Minibinder edits against a DUF192 domain-containing protein

The target was a DUF192 domain-containing protein from Actinomycetes bacterium.

Target sequence: MKAFKYIKGSSNEMIANRVFTADNFLQRLFGLLFKNPLNDGEALLIRGCTSIHTIGMRYNVDAVFIDERGTVLSTFKDIPPWRFTPYIRGARSVIEFSSGLLKEKSLNEGDKIIFVQ

Starting binder: GFFAFPFPGRMLAFDEDRKDEARAILEALMRIRESKDPAAVVREFLAYLDEHPEYSPLSRDFFESILEELEAQ

Folding the sequences together gives this model.
């Protein structure tokens, strides 16, 4: 699965070329915990998510919270280990990236993310 | 990461003043992963949290949301 930023009247911008999904309870609870960092172009999508934790992590992550339509509600750059994020009102999913993606890609509140198989 | 519990506010940091809390949470997560009865692990940890009123209420909210999801299965 790939992820794009929607750009009205232009080609969409790719933000990930390989999106993994957290499909079960343990995958959703643990996310990237005890895993190697995501490579460039990789992302993790966690559905049913309004807040994340980085308890026990050994590297920073970038996070983007989206609603059911793929609209960006909030972004967090360089989340360190040992954190709870705030609750993001209206969030339905989070996309996690390796630290640095949000410095390279401009993703702001109100932007739309599209997922393509 | 993980998910769905209602706590409005700012990002919570588990700094030097919360090291014991942070370690306890990580240990509980590892026990959940390895357990044949993860709901029992969560209930035991919630009882442990009741003995630690100095810990953040967000830690209790987190484990209550885990239990709710396990019981909805």
């Amino acid at each position: 699965m790939k992820a794009f930023k929607y750009i009205k009247g232009s080609s969409n911008e790719m933000i990930a070329n390989r999106v993994f999904t957290a499909d079960n309870f343990l995958q959703r609870l643990f996310g990237l915990l005890f895993k190697n960092p995501l490579n460039d172009g990789e992302a993790l999508l966690i559905r049913g998510c309004t807040s994340i934790h980085t308890i026990g992590m050994r590297y920073n992550v970038d996070a983007v919270f989206i609603d059911e339509r793929g609209t960006v509600l909030s972004t967090f750059k360089d989340i360190p280990p040992w954190r709870f994020t705030p609750y993001i009102r209206g969030a339905r999913s989070v996309i996690e990236f390796s630290s640095g993606l949000l410095k390279e890609k401009s993703l702001n509140e109100g932007d739309k993310i599209i997922f393509v198989q | 990461g993980f998910f769905a519990f209602p706590f409005p506010g700012r990002m919570l940091a588990f700094d030097e003043d919360r090291k014991d809390e942070a370690r306890a949470i990580l240990e509980a997560l590892m026990r959940i992963r390895e357990s044949k009865d993860p709901a029992a692990v969560v209930r035991e940890f919630l009882a442990y949290l009741d003995e630690h009123p100095e810990y953040s209420p967000l830690s209790r909210d987190f484990f209550e949301s885990i239990l709710e999801e396990l019981e909805a299965q």

All structures and binding effects described here were predicted by computation, not measured.

Mutant 1 combined F2V, F3Y and M11D, and was a far poorer predicted binder than the starting design, which remained the reference. The binder's Phe2 and Phe3 had rested against the target's Leu29 and Arg28, and its Met11 against the target's Phe76, Ile79, Arg83 and Thr85. The mutant could not be placed reliably. A charge beside Phe76 and Ile79 was plausibly costly, but no edit could be singled out.

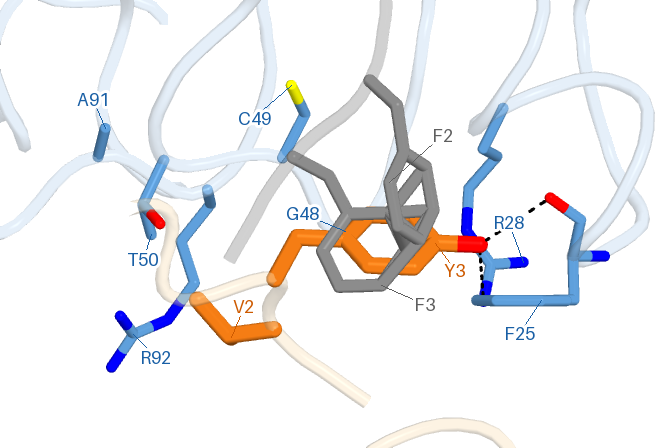
F3Y and F2V near the target's Phe25, Arg28, Cys49 and Thr50, with old side chains gray, new ones orange and target residues blue. Dashes in these pictures mark polar contacts in a single prediction; a bond that most other predictions lack is treated as absent in the text.

Mutant 2, G1Q, left computed binding about level and was not kept. The binder's N-terminal Gly1 had hovered near the target's Arg28 to Leu32, His53 and Glu96, among others, without settling. Gln1 only grazed Arg28, so its amide apparently found no partner.

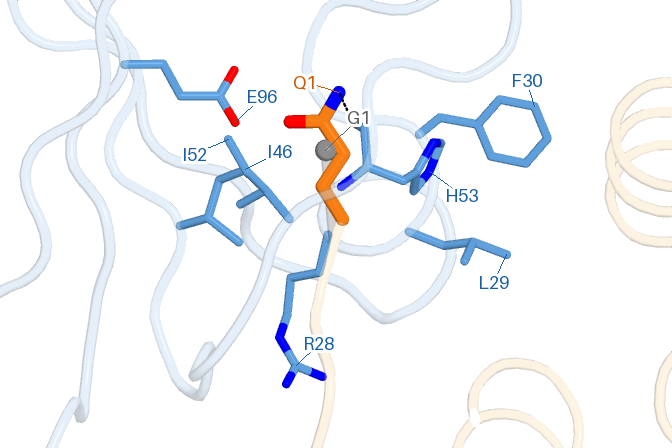
G1Q with the target's Arg28, Leu29, Phe30, His53 and Glu96.

Mutant 3, A22R, was a predicted gain and became the reference. This first-helix position met the target's Trp82 before and after, and arginine may have suited it because a long, cationic side chain can lie along an indole ring. The binder's Gly1 and Phe2 also gained backbone hydrogen bonds with the target's His53 and Arg28, while its Ile25 and Leu29 left the target's Ile55. The benefit may therefore have been partly indirect.

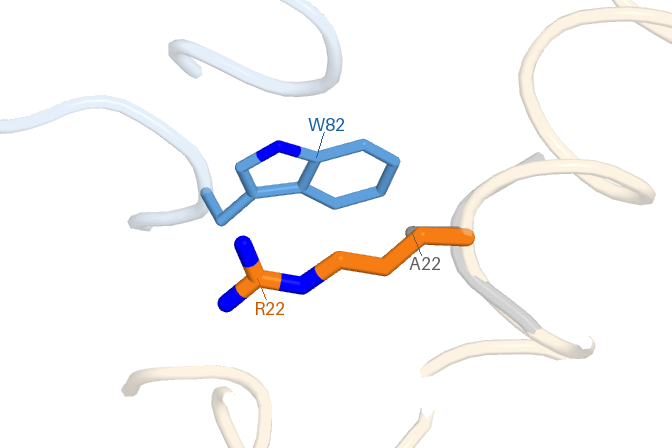
A22R beside the target's Trp82, with the old binder superimposed on the new pose.

Mutant 4 carried A13S, R22M and F62I, and ranked far worse, so it was dropped. The binder's Ser13 and Met22 kept their positions' contacts with the target's Arg83 and Trp82. In the binder's third helix, Phe62 had spanned the target's Leu29, His53, Ile55 and Phe84, whereas Ile62 reached only Phe84. The missing ring was the likeliest cause, though it was not tested alone.

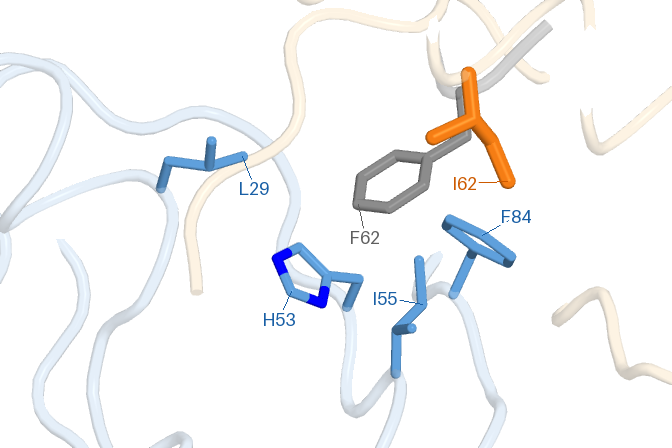
F62I among the target's Leu29, His53, Ile55 and Phe84.

Mutant 5, R10K, ranked about the same, and the reference stood. Both side chains at this binder loop position merely brushed the target's Pro86, so exchanging one positive residue for another probably had little to disturb.

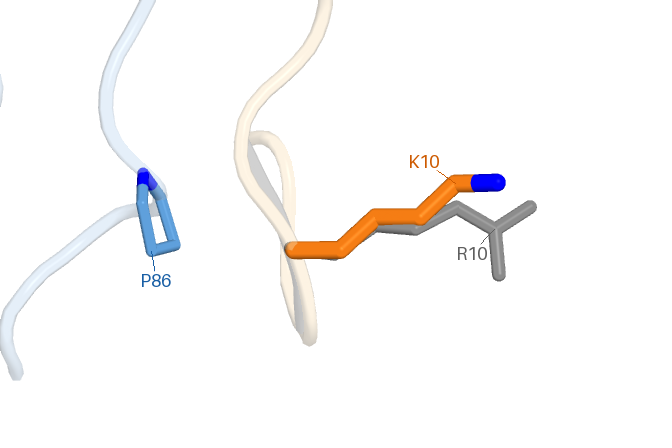
R10K near the target's Pro86.

Mutant 6, A4L, brought neither predicted gain nor loss and was set aside. The binder's Ala4 had lain loosely by the target's Thr50 and Ser51, and Leu4 only skimmed Thr50. The extra hydrocarbon seemed to find nothing to bury itself against on this polar edge.

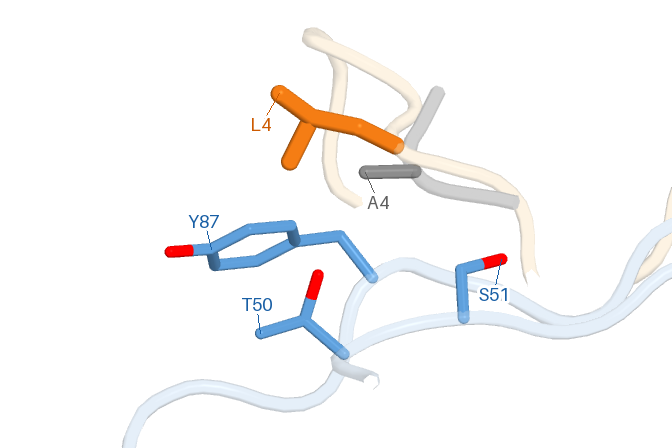
A4L near the target's Thr50, Ser51 and Tyr87.

Mutant 7 joined F3N, R33F and F62I in a large predicted loss, and was discarded. The binder's Phe3 had formed backbone hydrogen bonds with the target's Ser51; Asn3 bonded to Thr50 instead, and binder residues 1 and 2 lost their backbone bonds. Phe33 met the target's Phe30 and Phe34, as Arg33 had, while Ile62 again retained only the target's Phe84. Either the disturbed N-terminus or the smaller residue 62 could have been responsible.

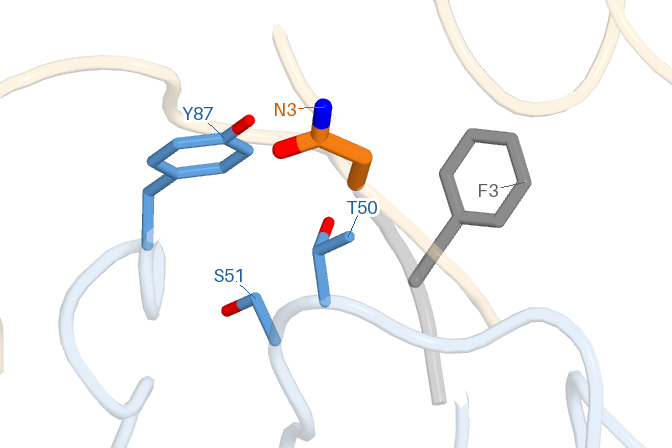
F3N by the target's Thr50, Ser51 and Tyr87, with the old binder superimposed on the new pose.

Mutant 8, F7N, made no real difference to computed binding and was not adopted. The binder's Phe7 had made only glancing contact with the target's Tyr87. Asn7 hydrogen-bonded to the backbone of the target's Thr85 and leaned on Pro86. An exposed hydrogen bond often just replaces one with water, which may explain the tie.

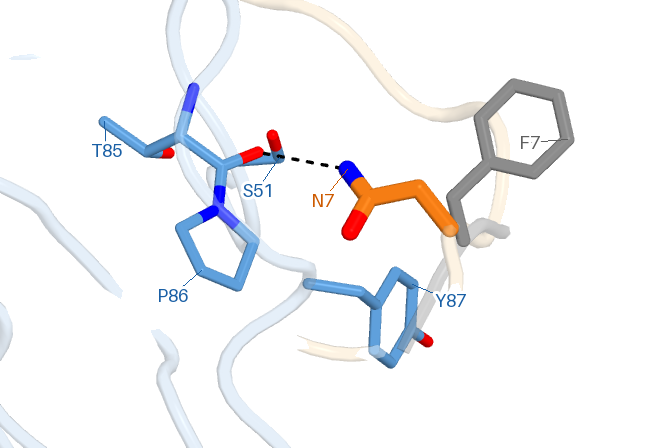
F7N beside the target's Thr85, Pro86 and Tyr87.

Mutant 9, F14A, was a poorer predicted binder and was rejected. The binder's Phe14 had nestled among the target's Ile55, Trp82 and Phe84, with a backbone hydrogen bond to Trp82. Ala14 held no lasting contact, and the binder's Met11 also came away from the target's Phe76, Ile79 and Thr85. The ring appeared both to cover a hydrophobic patch and to position the surrounding loop.

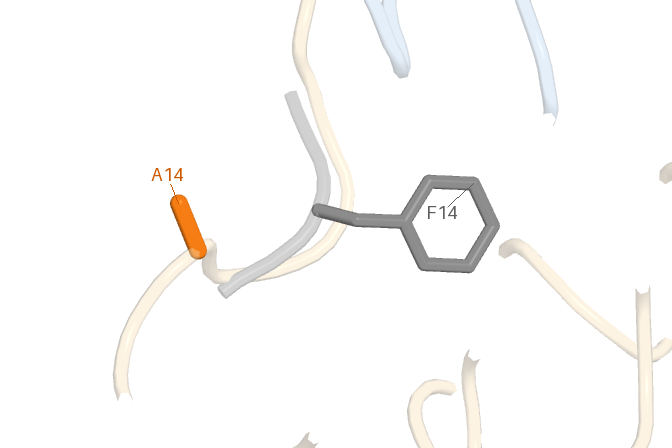
F14A, with the old binder superimposed on the new pose and no target residue near enough to draw.

Mutant 10 made the edits F5D, L29I and R33M, and computed binding went down sharply, leaving the reference in place. The binder's Phe5 had touched the target's Phe84, whereas Asp5 lay against Tyr87. Ile29 and Met33 kept their positions' target contacts, with Ile29 adding Leu33 to Phe30. The backbone bonds of binder residues 1 and 2 disappeared. A carboxylate among aromatic rings may have unsettled the N-terminus, though the helix edits could also have contributed.

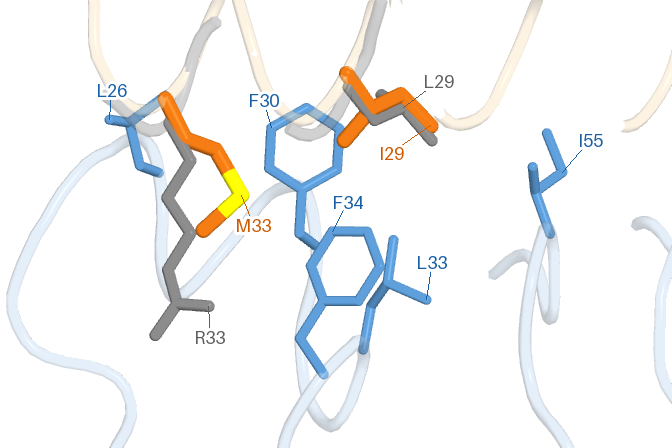
L29I and R33M facing the target's Phe30, Leu33 and Phe34.

Mutant 11, with M11L and R33W, ranked worse and was not carried forward. Of the target's Phe76, Ile79, Arg83 and Thr85, the binder's Leu11 retained only Thr85, perhaps lacking methionine's reach and flexibility. Trp33 stayed on the target's Phe30 but lost Phe34. Both edits thinned the interface, so their shares were unclear.

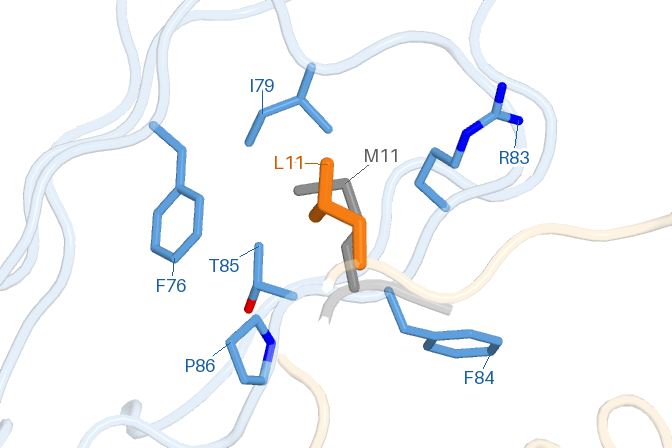
M11L with the target's Phe76, Ile79, Arg83 and Thr85.

Mutant 12 paired G1Q with D61M; computed binding went up, and it became the reference. The binder's Gln1 kept glycine's backbone bond with the target's His53, settled against the target's Phe30 to Leu32, and added hydrogen bonds to Glu96 and the Leu32 backbone. Neither Asp61 nor Met61, in the binder's third helix, held a steady contact. Gln1 was the more visible contributor, yet G1Q had been neutral in mutant 2, so it may have needed Arg22, Met61 or both.

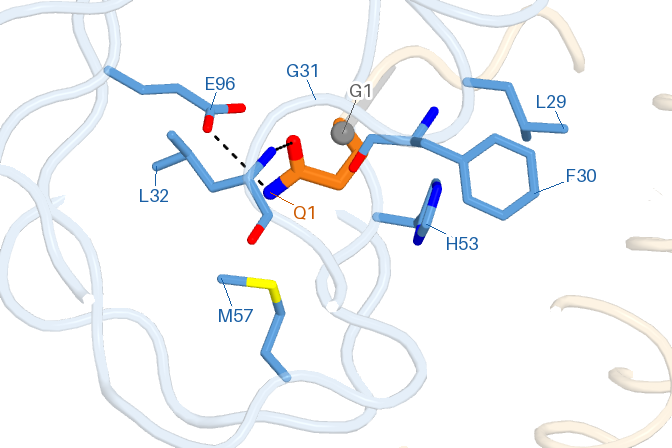
G1Q among the target's Phe30, Gly31, Leu32, His53 and Glu96.

Mutant 13, carrying A4R, F5I and R33K, was a better predicted binder and took over as the reference. In that comparison the binder's Phe5 only grazed the target's Ser51, whereas Ile5 made a backbone hydrogen bond to it and fitted against Ser51, Phe84 and Tyr87. Arg4 stayed peripheral, Lys33 preserved contact with the target's Phe30 and Phe34, and the binder's Met61 now reached the target's Phe84. The compact isoleucine, whose branching favors an extended backbone, was a plausible but unisolated source of the gain.

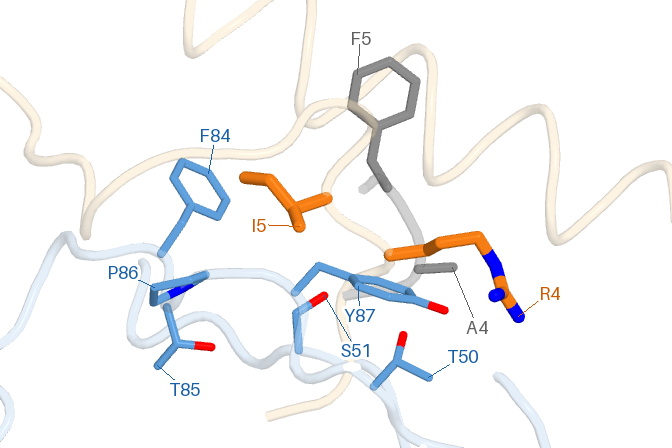
F5I and A4R near the target's Thr50, Ser51, Phe84 and Tyr87.

Mutant 14, I25M with K33A, gave a predicted loss and was dropped. The binder's Met25 met the target's Trp82 just as Ile25 had, but Ala33 kept only the target's Phe30, seemingly too short to reach Phe34 as lysine did. Farther off, the binder's Ile5 lost its packing with the target's Ser51 and Phe84, and Phe14 left the target's Ile55. Either edit might have shifted the fit.

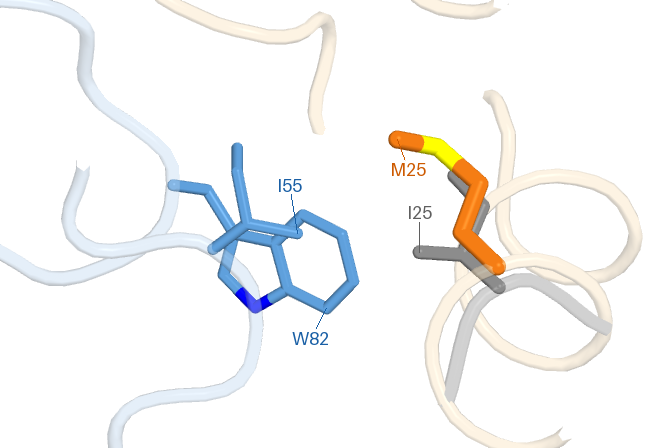
I25M beside the target's Ile55 and Trp82.

Mutant 15 introduced Q1P, I5F and M30A, and ranked worse than the reference, which was retained. The binder's Pro1 still touched the target's Gly31 and His53 but made none of glutamine's hydrogen bonds. Phe5 returned to skimming the target's Ser51, and Ala30 hardly reached the target's Phe34, which Met30 had covered. Each edit gave something up, so the loss may have been shared.

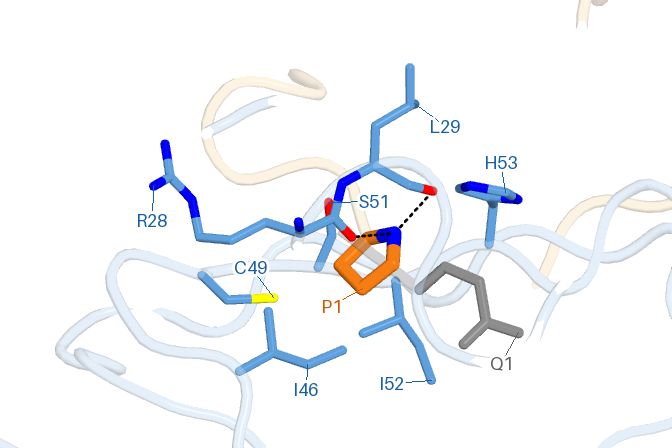
Q1P near the target's Arg28, Leu29, Ser51 and His53.

Mutant 16, L26Y, was about as good a predicted binder as the reference and did not replace it. In the first helix, Tyr26 kept leucine's contacts with the target's Phe34 and Gly56 but lost Trp82. The binder's Leu29 gained the target's Ile55, while its Arg22 came near the like-charged target Arg83. These changes may have roughly cancelled.

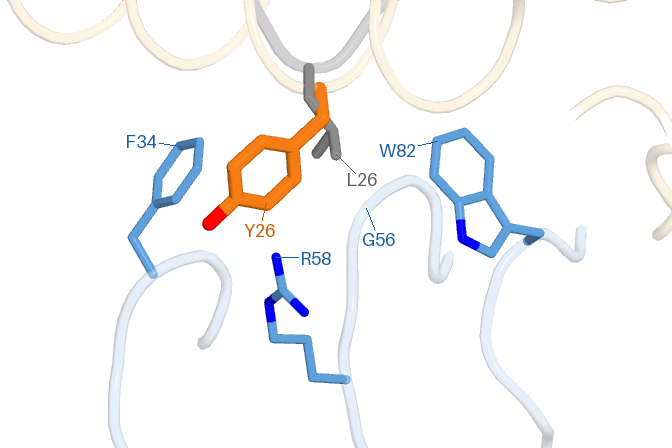
L26Y with the target's Phe34, Gly56 and Trp82.

Mutant 17, E69W, sent computed binding far down and was rejected. In the binder's third helix, Glu69 had rested on the target's Phe25, and Trp69 spread onto Arg28 and Leu29 too. However, the binder's Gln1 lost the target's Phe30 and Gly31 and its backbone bond with His53. The indole probably crowded the surface used by the binder's N-terminus, and it also removed a negative charge near the target's Arg28.

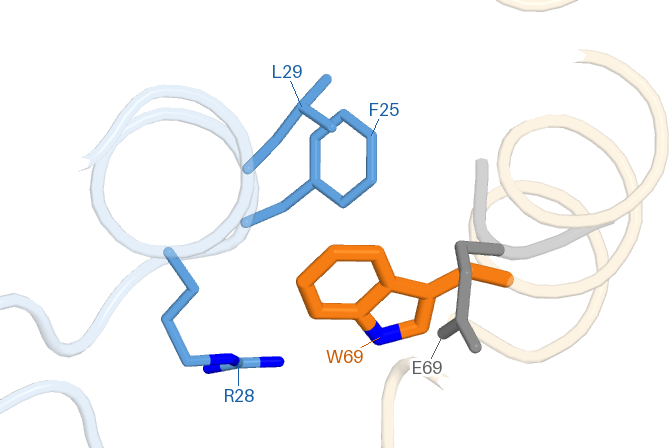
E69W against the target's Phe25, Arg28 and Leu29.

Mutant 18, Q73W, ranked worse and was not kept. The binder's C-terminal Gln73 had just brushed the target's Phe25, and Trp73 found no stable partner. The binder's distant Ile5 lost the target's Phe84, but the contacts offered no clear explanation.

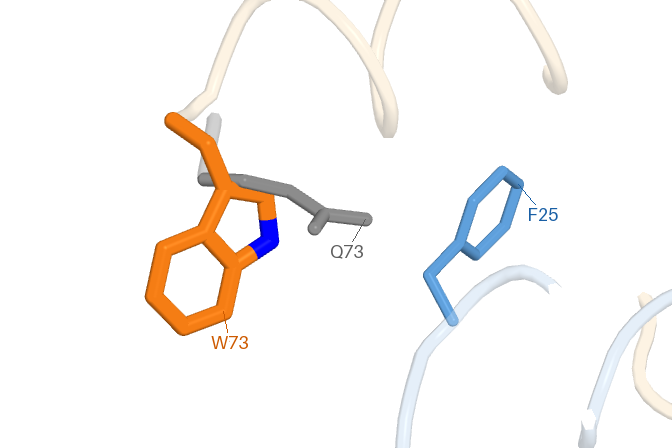
Q73W near the target's Phe25.

Mutant 19, F2L, was a predicted loss, so the reference held. The binder's Phe2 had lain against the target's Phe25, Arg28 and Cys49, with a backbone bond to Arg28. Leu2 moved to the target's Leu29 and His53, and the binder's Gln1 lost the target's Phe30, Gly31 and the His53 backbone bond. The flat ring seemed to keep the N-terminus in register in a way leucine could not.

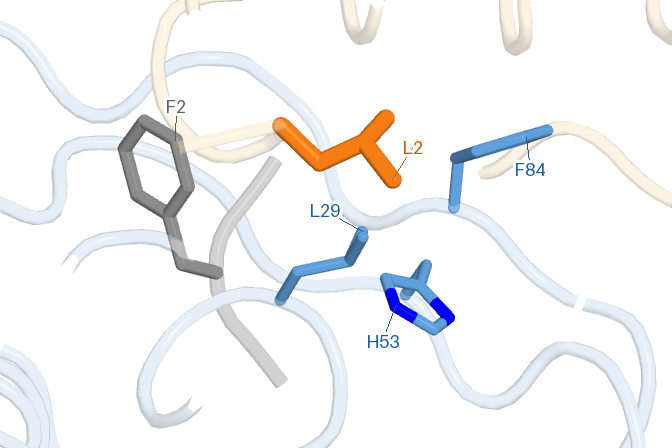
F2L by the target's Leu29, His53 and Phe84, with the old binder superimposed on the new pose.

The best design overall was mutant 13, carrying G1Q, A4R, F5I, A22R, R33K and D61M. It was a far better predicted binder than the start, with a confidently modelled interface.

Final binder: QFFRIPFPGRMLAFDEDRKDERRAILEALMRIKESKDPAAVVREFLAYLDEHPEYSPLSRMFFESILEELEAQ

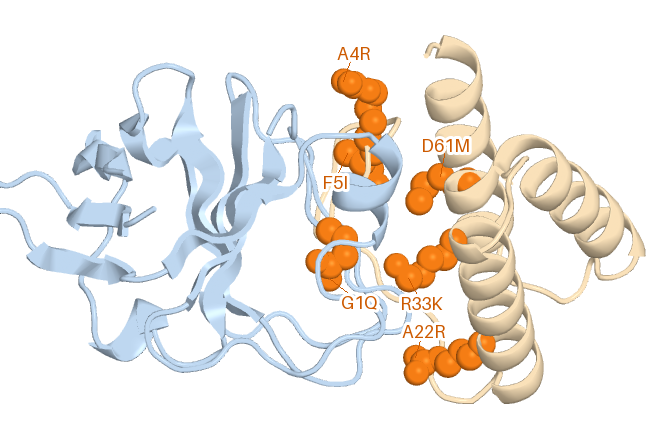
The whole final complex, with the target pale blue, the binder pale orange and side chains that differ from the start as orange spheres.

The predictions favored a binder with a well-seated N-terminus: Gln1 hydrogen-bonding to the target's Leu32, His53 and Glu96, an aromatic Phe2 beside the target's Phe25 and Arg28, and the backbones of Phe3 and Ile5 bonded to the target's Ser51. They also favored broad hydrophobic cover, with the binder's Phe14 and Phe62 over the target's Ile55 and Phe84, and a flexible Met11 reaching the target's Phe76 and Ile79. In the first helix, arginine at binder position 22 suited the target's Trp82, and Met30 and a long Lys33 covered the target's Phe34. Single edits supported Phe2, Phe14 and Arg22 directly, while the other preferences were inferred from combined edits and contacts.

Binder positions 4, 7, 10 and 26 tolerated the single substitutions tried. The predictions argued against shrinking Phe2 or Phe14 and against tryptophan at 69 or 73, and less directly against isoleucine at 62 or aspartate at 5 or 11. Extra local contact brought no predicted benefit when it came with a dislodged N-terminus.